Researcher: The target is a PilT protein domain protein from Pseudomonadota.

Target sequence: MSGKYLVDTHILLWVLNADSRLSDHHRDIFLAGREVIISAVSVAEIAIKKSIGKVTLTGDVVDILRSNGIPILGINELHAARLEHLPLHHRDPFDRLLVAQAQIEGLTLVTADRQFSSYDVALV

Starting minibinder: MKETKRERRKRYRDFVADILERLSPSSGGPWVRILKKHLKQVLKEIEESDDDEEVDELKEKLWEILQ

Modelled complex:
Amino acid sequence: MSGKYLVDTHILLWVLNADSRLSDHHRDIFLAGREVIISAVSVAEIAIKKSIGKVTLTGDVVDILRSNGIPILGINELHAARLEHLPLHHRDPFDRLLVAQAQIEGLTLVTADRQFSSYDVALV
Amino acid sequence: MKETKRERRKRYRDFVADILERLSPSSGGPWVRILKKHLKQVLKEIEESDDDEEVDELKEKLWEILQ
């Protein structure tokens, strides 16, 4: 489990769009062939944001990931139950689920959001 | 201040150049494939003519790493 990365939704969108906002450090994680995991939570967040016009992504994110052999981590009951015990630092439920998944699965969270540093989770 | 079309094209060209310096011919994996496809599309979109020397140079570099 150590050495695996869970990517937050903004990082995912930036890498899929080749967005210059993705830092060189984060881009190198993807280009170095590290094991990168995408959460179904991020898929849900993207779907919601596309439905209200807040995100631009050409094509279906699930089709993009699957056609490139990139696995999607599902939400299980251990991830969901962890939410009860998380400190209330974020109010965004998507972010809280990502933290829960990272904790349960032993993943390092890739993010540009400094608020994640308030949780007991490895970050880059 | 709104970025001009020329400034936007230069920004994208510089971005592509920076990414290509980080890639090698042996670079692989799903994320590298996704990135290479995007870079090819960006170069198509900013190309003004067949004789854009800077874009042509970047196309050659990208083609080399696609082999």
């Amino acid at each position: 489990m150590s050495g695996k990365y869970l990517v937050d939704t903004h990082i995912l969108l930036w890498v899929l769009n080749a967005d210059s906002r993705l830092s060189d450090h984060h881009r190198d994680i993807f280009l170095a062939g590290r094991e990168v995991i995408i959460s179904a939570v991020s898929v849900a967040e993207i779907a919601i944001k596309k439905s209200i016009g807040k995100v631009t992504l050409t094509g279906d994110v699930v089709d993009i990931l699957r056609s490139n052999g990139i696995p999607i981590l599902g939400i299980n009951e251990l991830h969901a139950a962890r939410l009860e015990h998380l400190p209330l630092h974020h109010r965004d439920p998507f972010d809280r689920l990502l933290v829960a998944q990272a904790q349960i699965e032993g993943l390092t969270l890739v993010t540009a959001d400094r608020q994640f540093s308030s949780y007991d989770v490895a970050l880059v | 201040m709104k970025e001009t079309k020329r400034e936007r094209r230069k920004r994208y060209r510089d971005f592509v150049a920076d990414i290509l310096e980080r890639l090698s011919p042996s670079s692989g994996g799903p994320w590298v494939r996704i990135l290479k496809k995007h870079l090819k599309q960006v170069l198509k979109e900013i190309e003004e003519s067949d004789d854009d020397e800077e874009v042509d140079e970047l196309k050659e570099k990208l083609w080399e790493i696609l082999q």

Modeller: All structures and substitution effects here are inferred from computed predictions, not measured.

Researcher: What do F15L, R22Y and L23V do together?

Modeller: Predicted binding is weaker, so the start remains the incumbent. In the binder's first helix, Phe15 rests against target Ser20 and Arg27, while Arg22 pairs with target Asp24 and Asp28. Binder loop residue Leu23 touches target Leu31. The variant has no reliable pose, but losing a charge and shrinking two hydrophobic side chains could both matter.

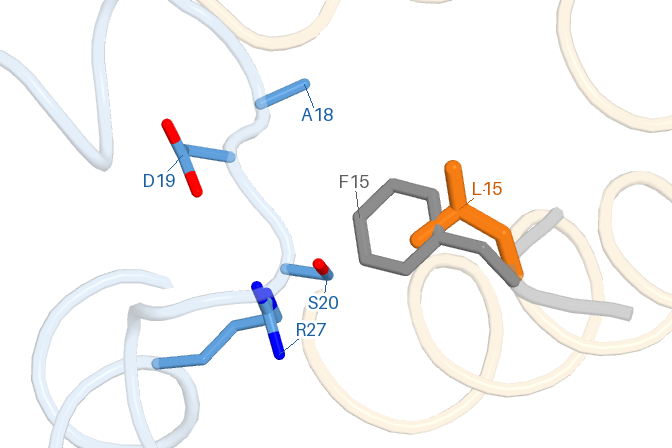
F15L laid onto the earlier pose, with the old side chain gray, the new one orange, and target residues including Ser20 and Arg27 blue. Only one of the repeated predictions is pictured each time, with dashes for its possible hydrogen bonds; only those that persist from model to model count as bonds in the text.

Researcher: And L20I, H38F and Q41R?

Modeller: That ranks worse than the start. Only His38, in the binder's second helix, has steady contacts beforehand, with target Asn17 and Ala18. Phenylalanine removes its polarity, but the new placement is too uncertain to assign blame.

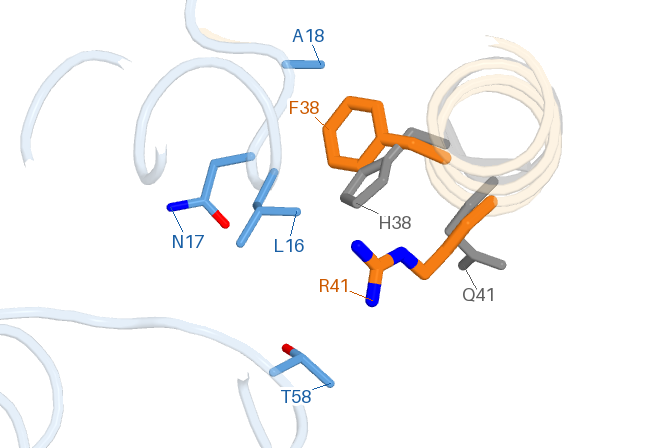
H38F and Q41R near target Leu16, Asn17 and Ala18.

Researcher: What about V32I with I65Y?

Modeller: It scores below the start. Binder Val32, in the second helix, leans on target Leu31, whereas Ile65 in the third has no consistent target partner. Both side chains grow, and the complex becomes uncertain.

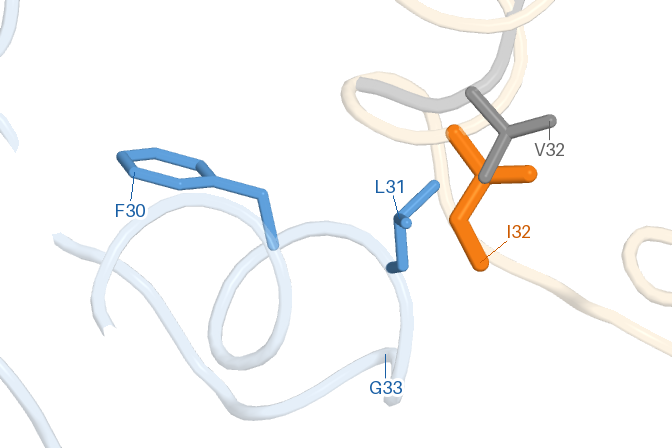
V32I beside target Phe30 and Leu31.

Researcher: How do R22K, L35F and H38I fare?

Modeller: Predicted binding is stronger, and this becomes the incumbent. Where Leu35 in the binder's second helix reaches only target Leu31, phenylalanine also reaches Val15, Arg27 and Phe30. Binder position 38 shifts from target Asn17 and Ala18 to the hydrophobic Val15 and Leu16. Binder Lys22 loses target Asp24 and nears the like-charged Arg27, but keeps the Asp28 salt bridge and touches Leu31. Better coverage of this nonpolar patch plausibly helps, though the substitutions share the credit.

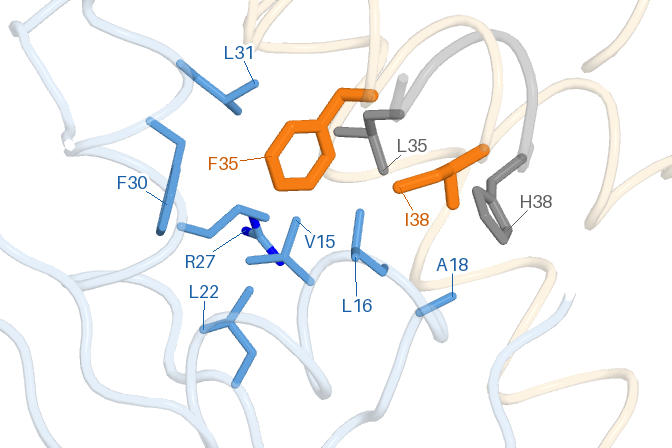
L35F and H38I with target Val15, Leu16, Phe30 and Leu31.

Researcher: What follows from V32I, K59A and L62I?

Modeller: The variant ranks far worse and is dropped, with no dependable pose. Only binder Val32 has a steady partner beforehand, target Leu31. Positions 59 and 62, in the third helix, might instead affect the binder's own fold.

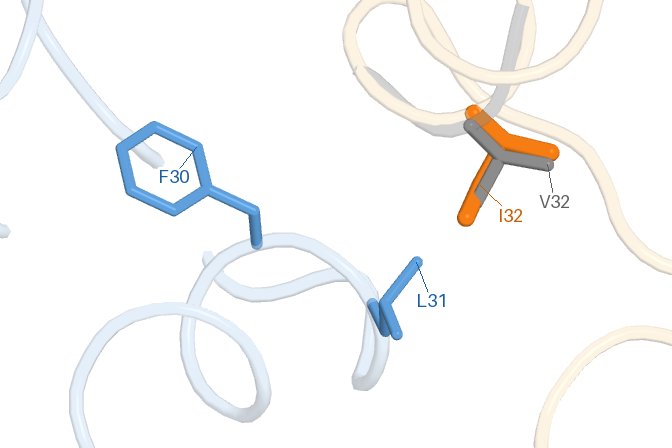
V32I next to target Phe30 and Leu31.

Researcher: And I19V with K37Q?

Modeller: This scores above the incumbent, and both are kept. The smaller Val19 in the binder's first helix retains target Leu31 and releases Arg27. Gln37 in the second helix hydrogen-bonds to target Asn68, as lysine does, but without the charge. Elsewhere, binder Arg11 gains hydrogen bonds to the target backbone at Asn17 and Ala18, and binder Ile34 meets target Ile64, so the benefit may be indirect.

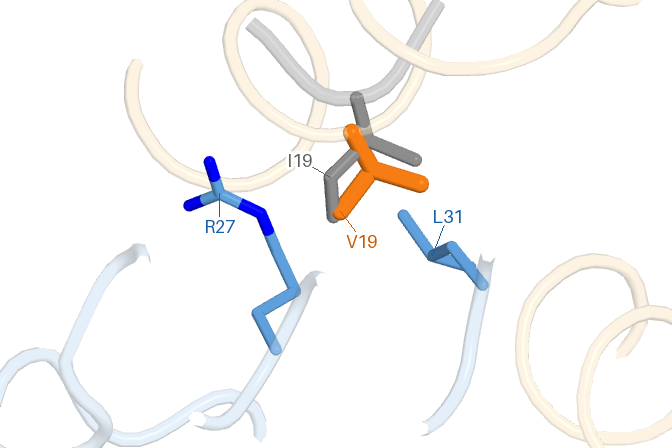
I19V with target Arg27 and Leu31.

Researcher: What happens with R11F and L23F?

Modeller: Predicted binding is much weaker, so neither stays. Phenylalanine cannot replace binder Arg11's hydrogen bonds to the target backbone, and binder Leu23 only grazes target Leu31. Lost bonding is a reasonable guess, though the variant cannot be placed confidently.

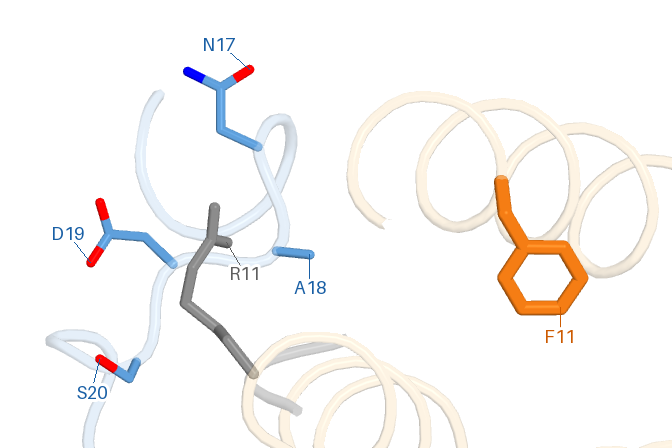
R11F laid onto the earlier pose, near target Asn17, Ala18 and Ser20.

Researcher: How about V19L, G29N and I38Y?

Modeller: They score far below the incumbent, leaving the pose unresolved. Tyrosine may be too bulky where binder Ile38 meets target Val15 and Leu16. But leucine also enlarges the side chain facing target Leu31, and replacing the binder's Gly29 could strain its loop.

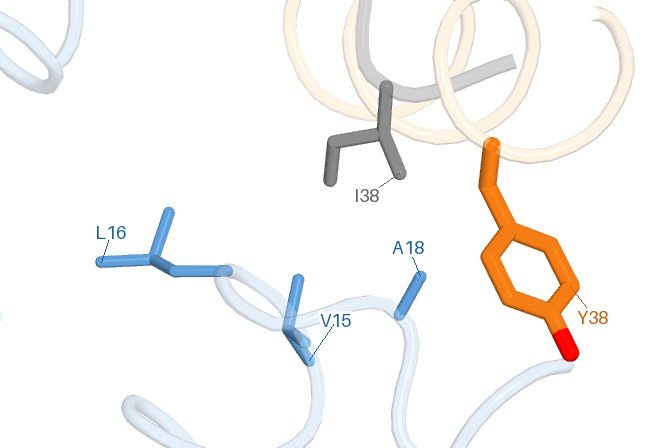
I38Y beside target Val15, Leu16 and Ala18.

Researcher: And K22R, Q37K and I38F?

Modeller: That ranks far worse, without a trustworthy pose. The first two restore earlier residues facing target Asp28 and Asn68. The third again puts an aromatic ring at binder position 38, hinting that the site by target Val15 prefers something compact, although no variant isolates this.

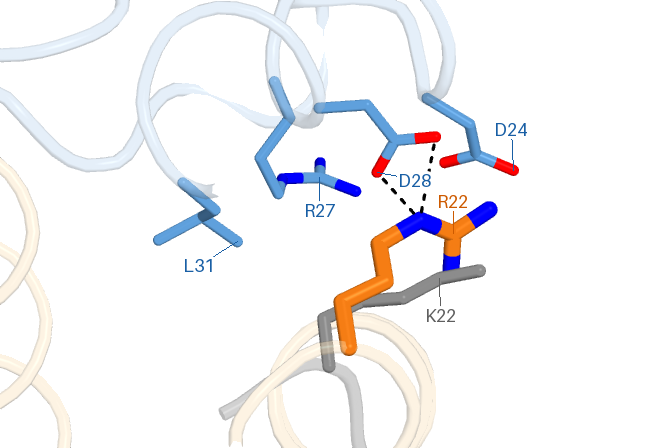
K22R among target Asp24, Arg27, Asp28 and Leu31.

Researcher: What do F35L and E45L give?

Modeller: Weaker predicted binding, so the incumbent stands. Binder Leu35 keeps target Leu31 but loses Val15, Arg27 and Phe30, and binder Arg11's hydrogen bonds disappear too. Position 45 in the second helix has no steady target contact either way, which points to the missing ring as the likelier cause.

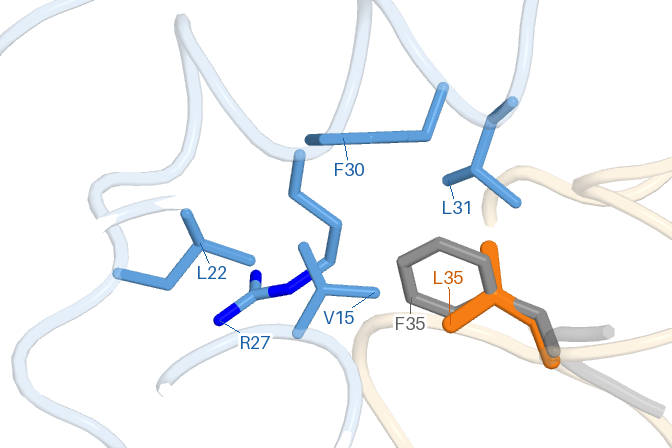
F35L with target Val15, Arg27, Phe30 and Leu31.

Researcher: What about R33E and I34K?

Modeller: The pair scores far below the incumbent. In the binder's second helix, Arg33 hydrogen-bonds to target Asn68, including its backbone, and Ile34 nestles against target Ile64, Asn68 and Ile70. Glutamate cannot donate hydrogen bonds as arginine does, and lysine brings charge to a largely greasy surface. Either could explain why no clear pose emerges.

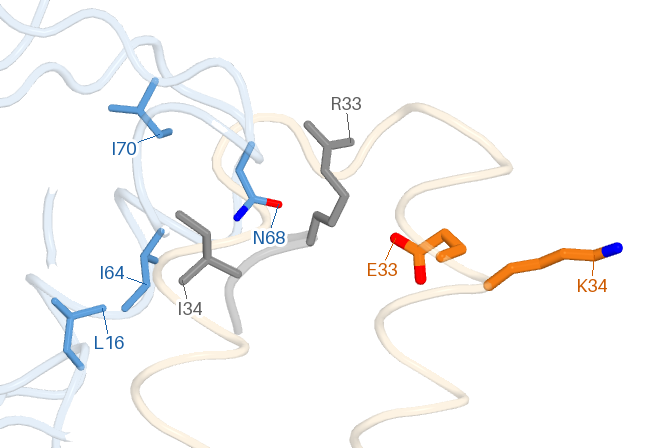
I34K and R33E laid onto the earlier pose, near target Ile64, Asn68 and Ile70.

Researcher: And L23A with S27A?

Modeller: Predicted binding is far weaker, and the placement is uncertain. Contacts don't explain it: binder Leu23 only brushes target Leu31, and binder Ser27 has no steady partner. Perhaps their loop helps position the helices.

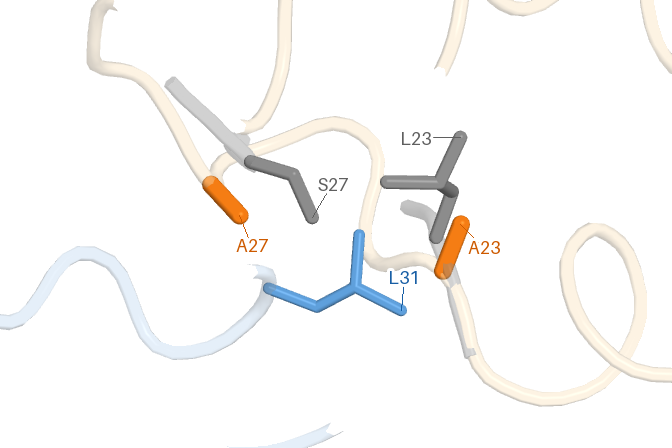
S27A and L23A with target Leu31.

Researcher: How do K2P, V19L and E60R compare?

Modeller: They rank worse than the incumbent. Binder Leu19 keeps target Leu31 and adds Arg27, while binder Lys22 loses its packing against target Asp28. Position 2, near the binder's N-terminus, and position 60, in its third helix, make no lasting target contact. An added contact evidently need not mean improvement.

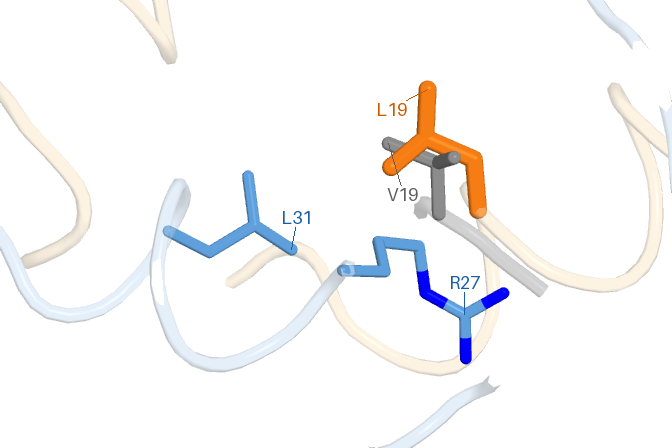
V19L beside target Arg27 and Leu31.

Researcher: And V19L paired with K59A?

Modeller: This ranks far worse. Binder Val19 touches target Leu31 and binder Lys59 has no steady partner, but their replacements cannot be located reliably. Both substitutions appear in earlier losing variants, and their effects remain entangled.

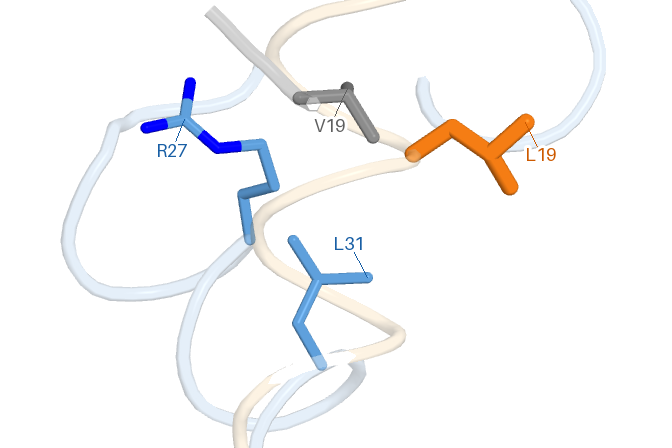
V19L laid onto the earlier pose, with target Arg27 and Leu31.

Researcher: What of T4S, V19L and V32I?

Modeller: The variant scores far below the incumbent. Binder Leu19 and Ile32 both still touch target Leu31, and loop position 4 remains without a steady contact. Binder Arg11 loses its bond to target Asn17, and binder Lys22 its packing on target Asp28. Extra bulk around target Leu31 may nudge the first helix.

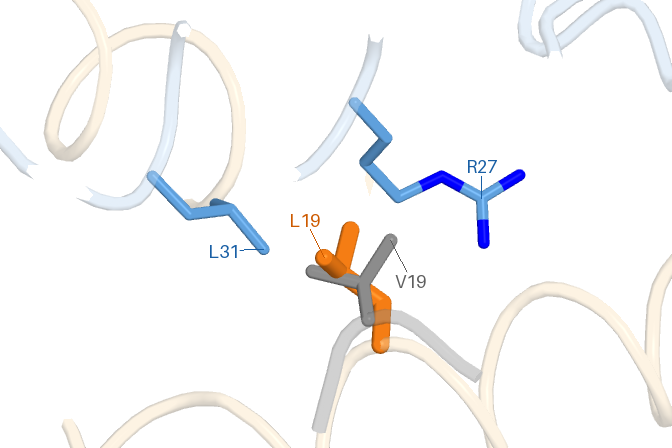
V19L near target Arg27 and Leu31.

Researcher: What do R11H and K36I do?

Modeller: Predicted binding is stronger, making this the incumbent. Binder His11 keeps the hydrogen bond to target Ala18's backbone and the contact with Ser20, but loses the Asn17 bond. Position 36 in the second helix has no steady target contact before or after. The contacts don't account for the gain.

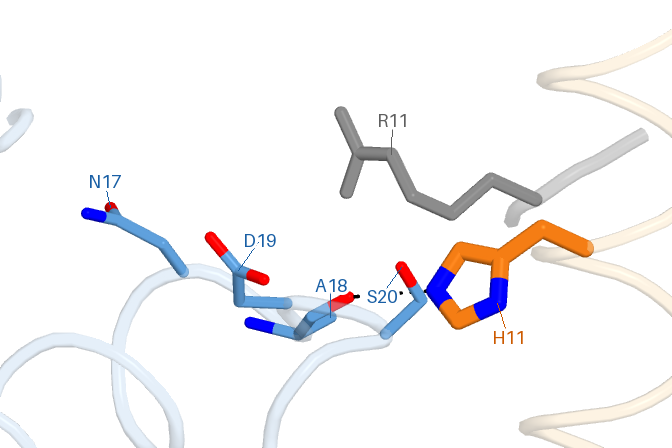
R11H with target Asn17, Ala18 and Ser20.

Researcher: How does H11R with P30F fare?

Modeller: It scores far below the incumbent, with no settled pose. Beforehand, binder His11 bonds to target Ala18, and Pro30, at the start of the binder's second helix, rests against target Ile70. Earlier incumbents tolerate arginine at position 11, so suspicion falls more on phenylalanine, which might crowd the site or loosen a helix start that proline holds rigid.

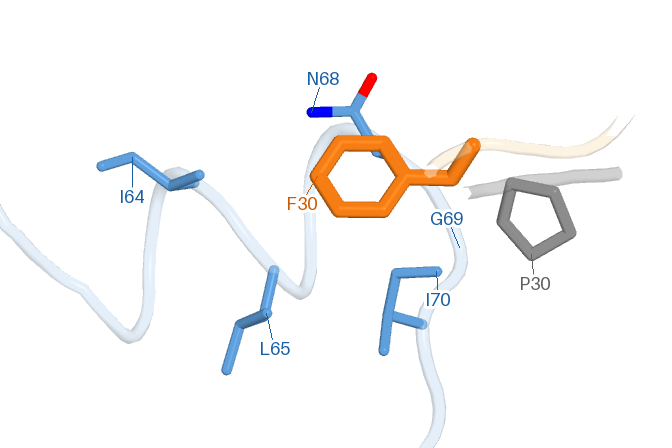
P30F near target Asn68, Gly69 and Ile70.

Researcher: And M1H, Y12L and Q41R?

Modeller: That ranks better, and all three carry forward. Arg41 in the binder's second helix hydrogen-bonds to target Leu16's backbone, where glutamine has no steady contact. Binder Arg8 also gains bonds to the backbone of target Asn17 and Ala18, although binder Ile38 loses target Leu16. Position 12 in the first helix still only skims target Ala18, and the binder's first residue stays unengaged. Arginine's long reach may help, but Q41R also appears in a losing variant alongside H38F, so any benefit may depend on context.

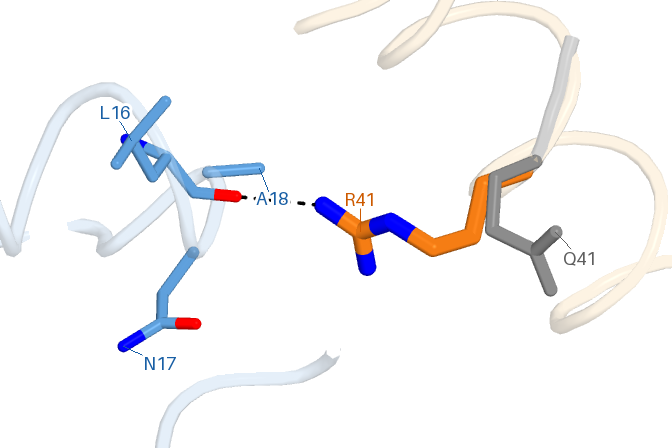
Q41R with target Leu16, Asn17 and Ala18.

Researcher: What about H11L, D18E and I34F?

Modeller: Predicted binding is far weaker. Binder Leu11 gives up histidine's contacts with target Ala18 and Ser20, and binder Arg8 loses its backbone bonds too. Glu18, in the binder's first helix, gains a salt bridge to target Arg27 but remains near the like-charged Asp24. Binder Phe34 trades target Ile70 for Val15 and Leu16, while binder Ile38 loses target Val15. The lost hydrogen bonds and displaced packing plausibly outweigh the additions.

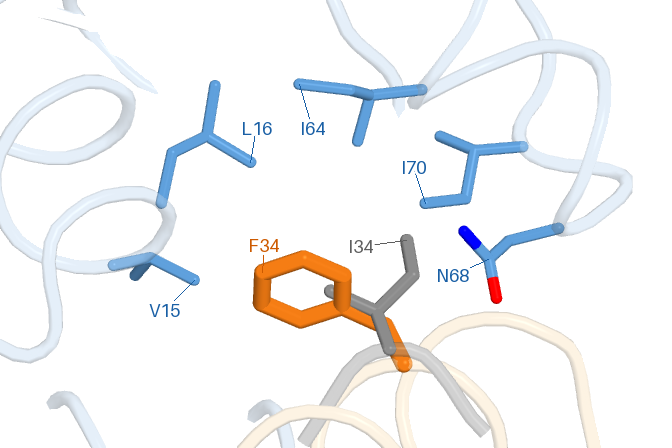
I34F among target Val15, Leu16, Ile64, Asn68 and Ile70.

Researcher: Which design ranks best overall?

Modeller: The one carrying M1H, R11H, Y12L, I19V, R22K, L35F, K36I, K37Q, H38I and Q41R. It ranks far better than the start, and its interface is confidently predicted.

Final sequence: HKETKRERRKHLRDFVADVLEKLSPSSGGPWVRIFIQILKRVLKEIEESDDDEEVDELKEKLWEILQ

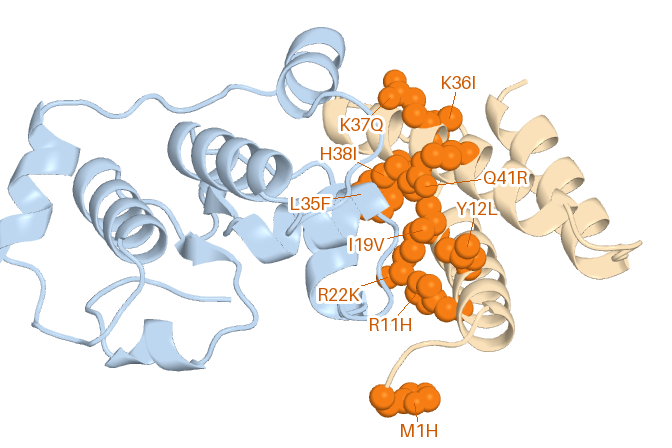
The final complex, target pale blue and binder pale orange, with side chains that differ from the start as orange spheres.

Researcher: What does this target want from a binder?

Modeller: The predictions favor a hydrophobic face on the binder's second helix. Its large Trp31 covers target Phe30, Val36, Ile38, Leu65 and Ile70, and an aromatic ring at position 35 spans target Val15, Arg27, Phe30 and Leu31. Around these, compact binder side chains do best: valine at 19 and 32, proline at 30, and isoleucine at 34 and 38.

At the rim, they favor hydrogen-bond donors at binder positions 8, 11 and 41 for the target backbone from Leu16 to Ala18, binder Arg33 and Gln37 for target Asn68, and a positive charge at 22 for target Asp28.

They disfavor extra bulk at binder positions 19, 30 and 32, aromatic rings at 34 or 38, lysine at 34, glutamate at 33, purely nonpolar residues at 11, and changes to the loop between the first two helices. Every variant combines substitutions, so these preferences remain inferences.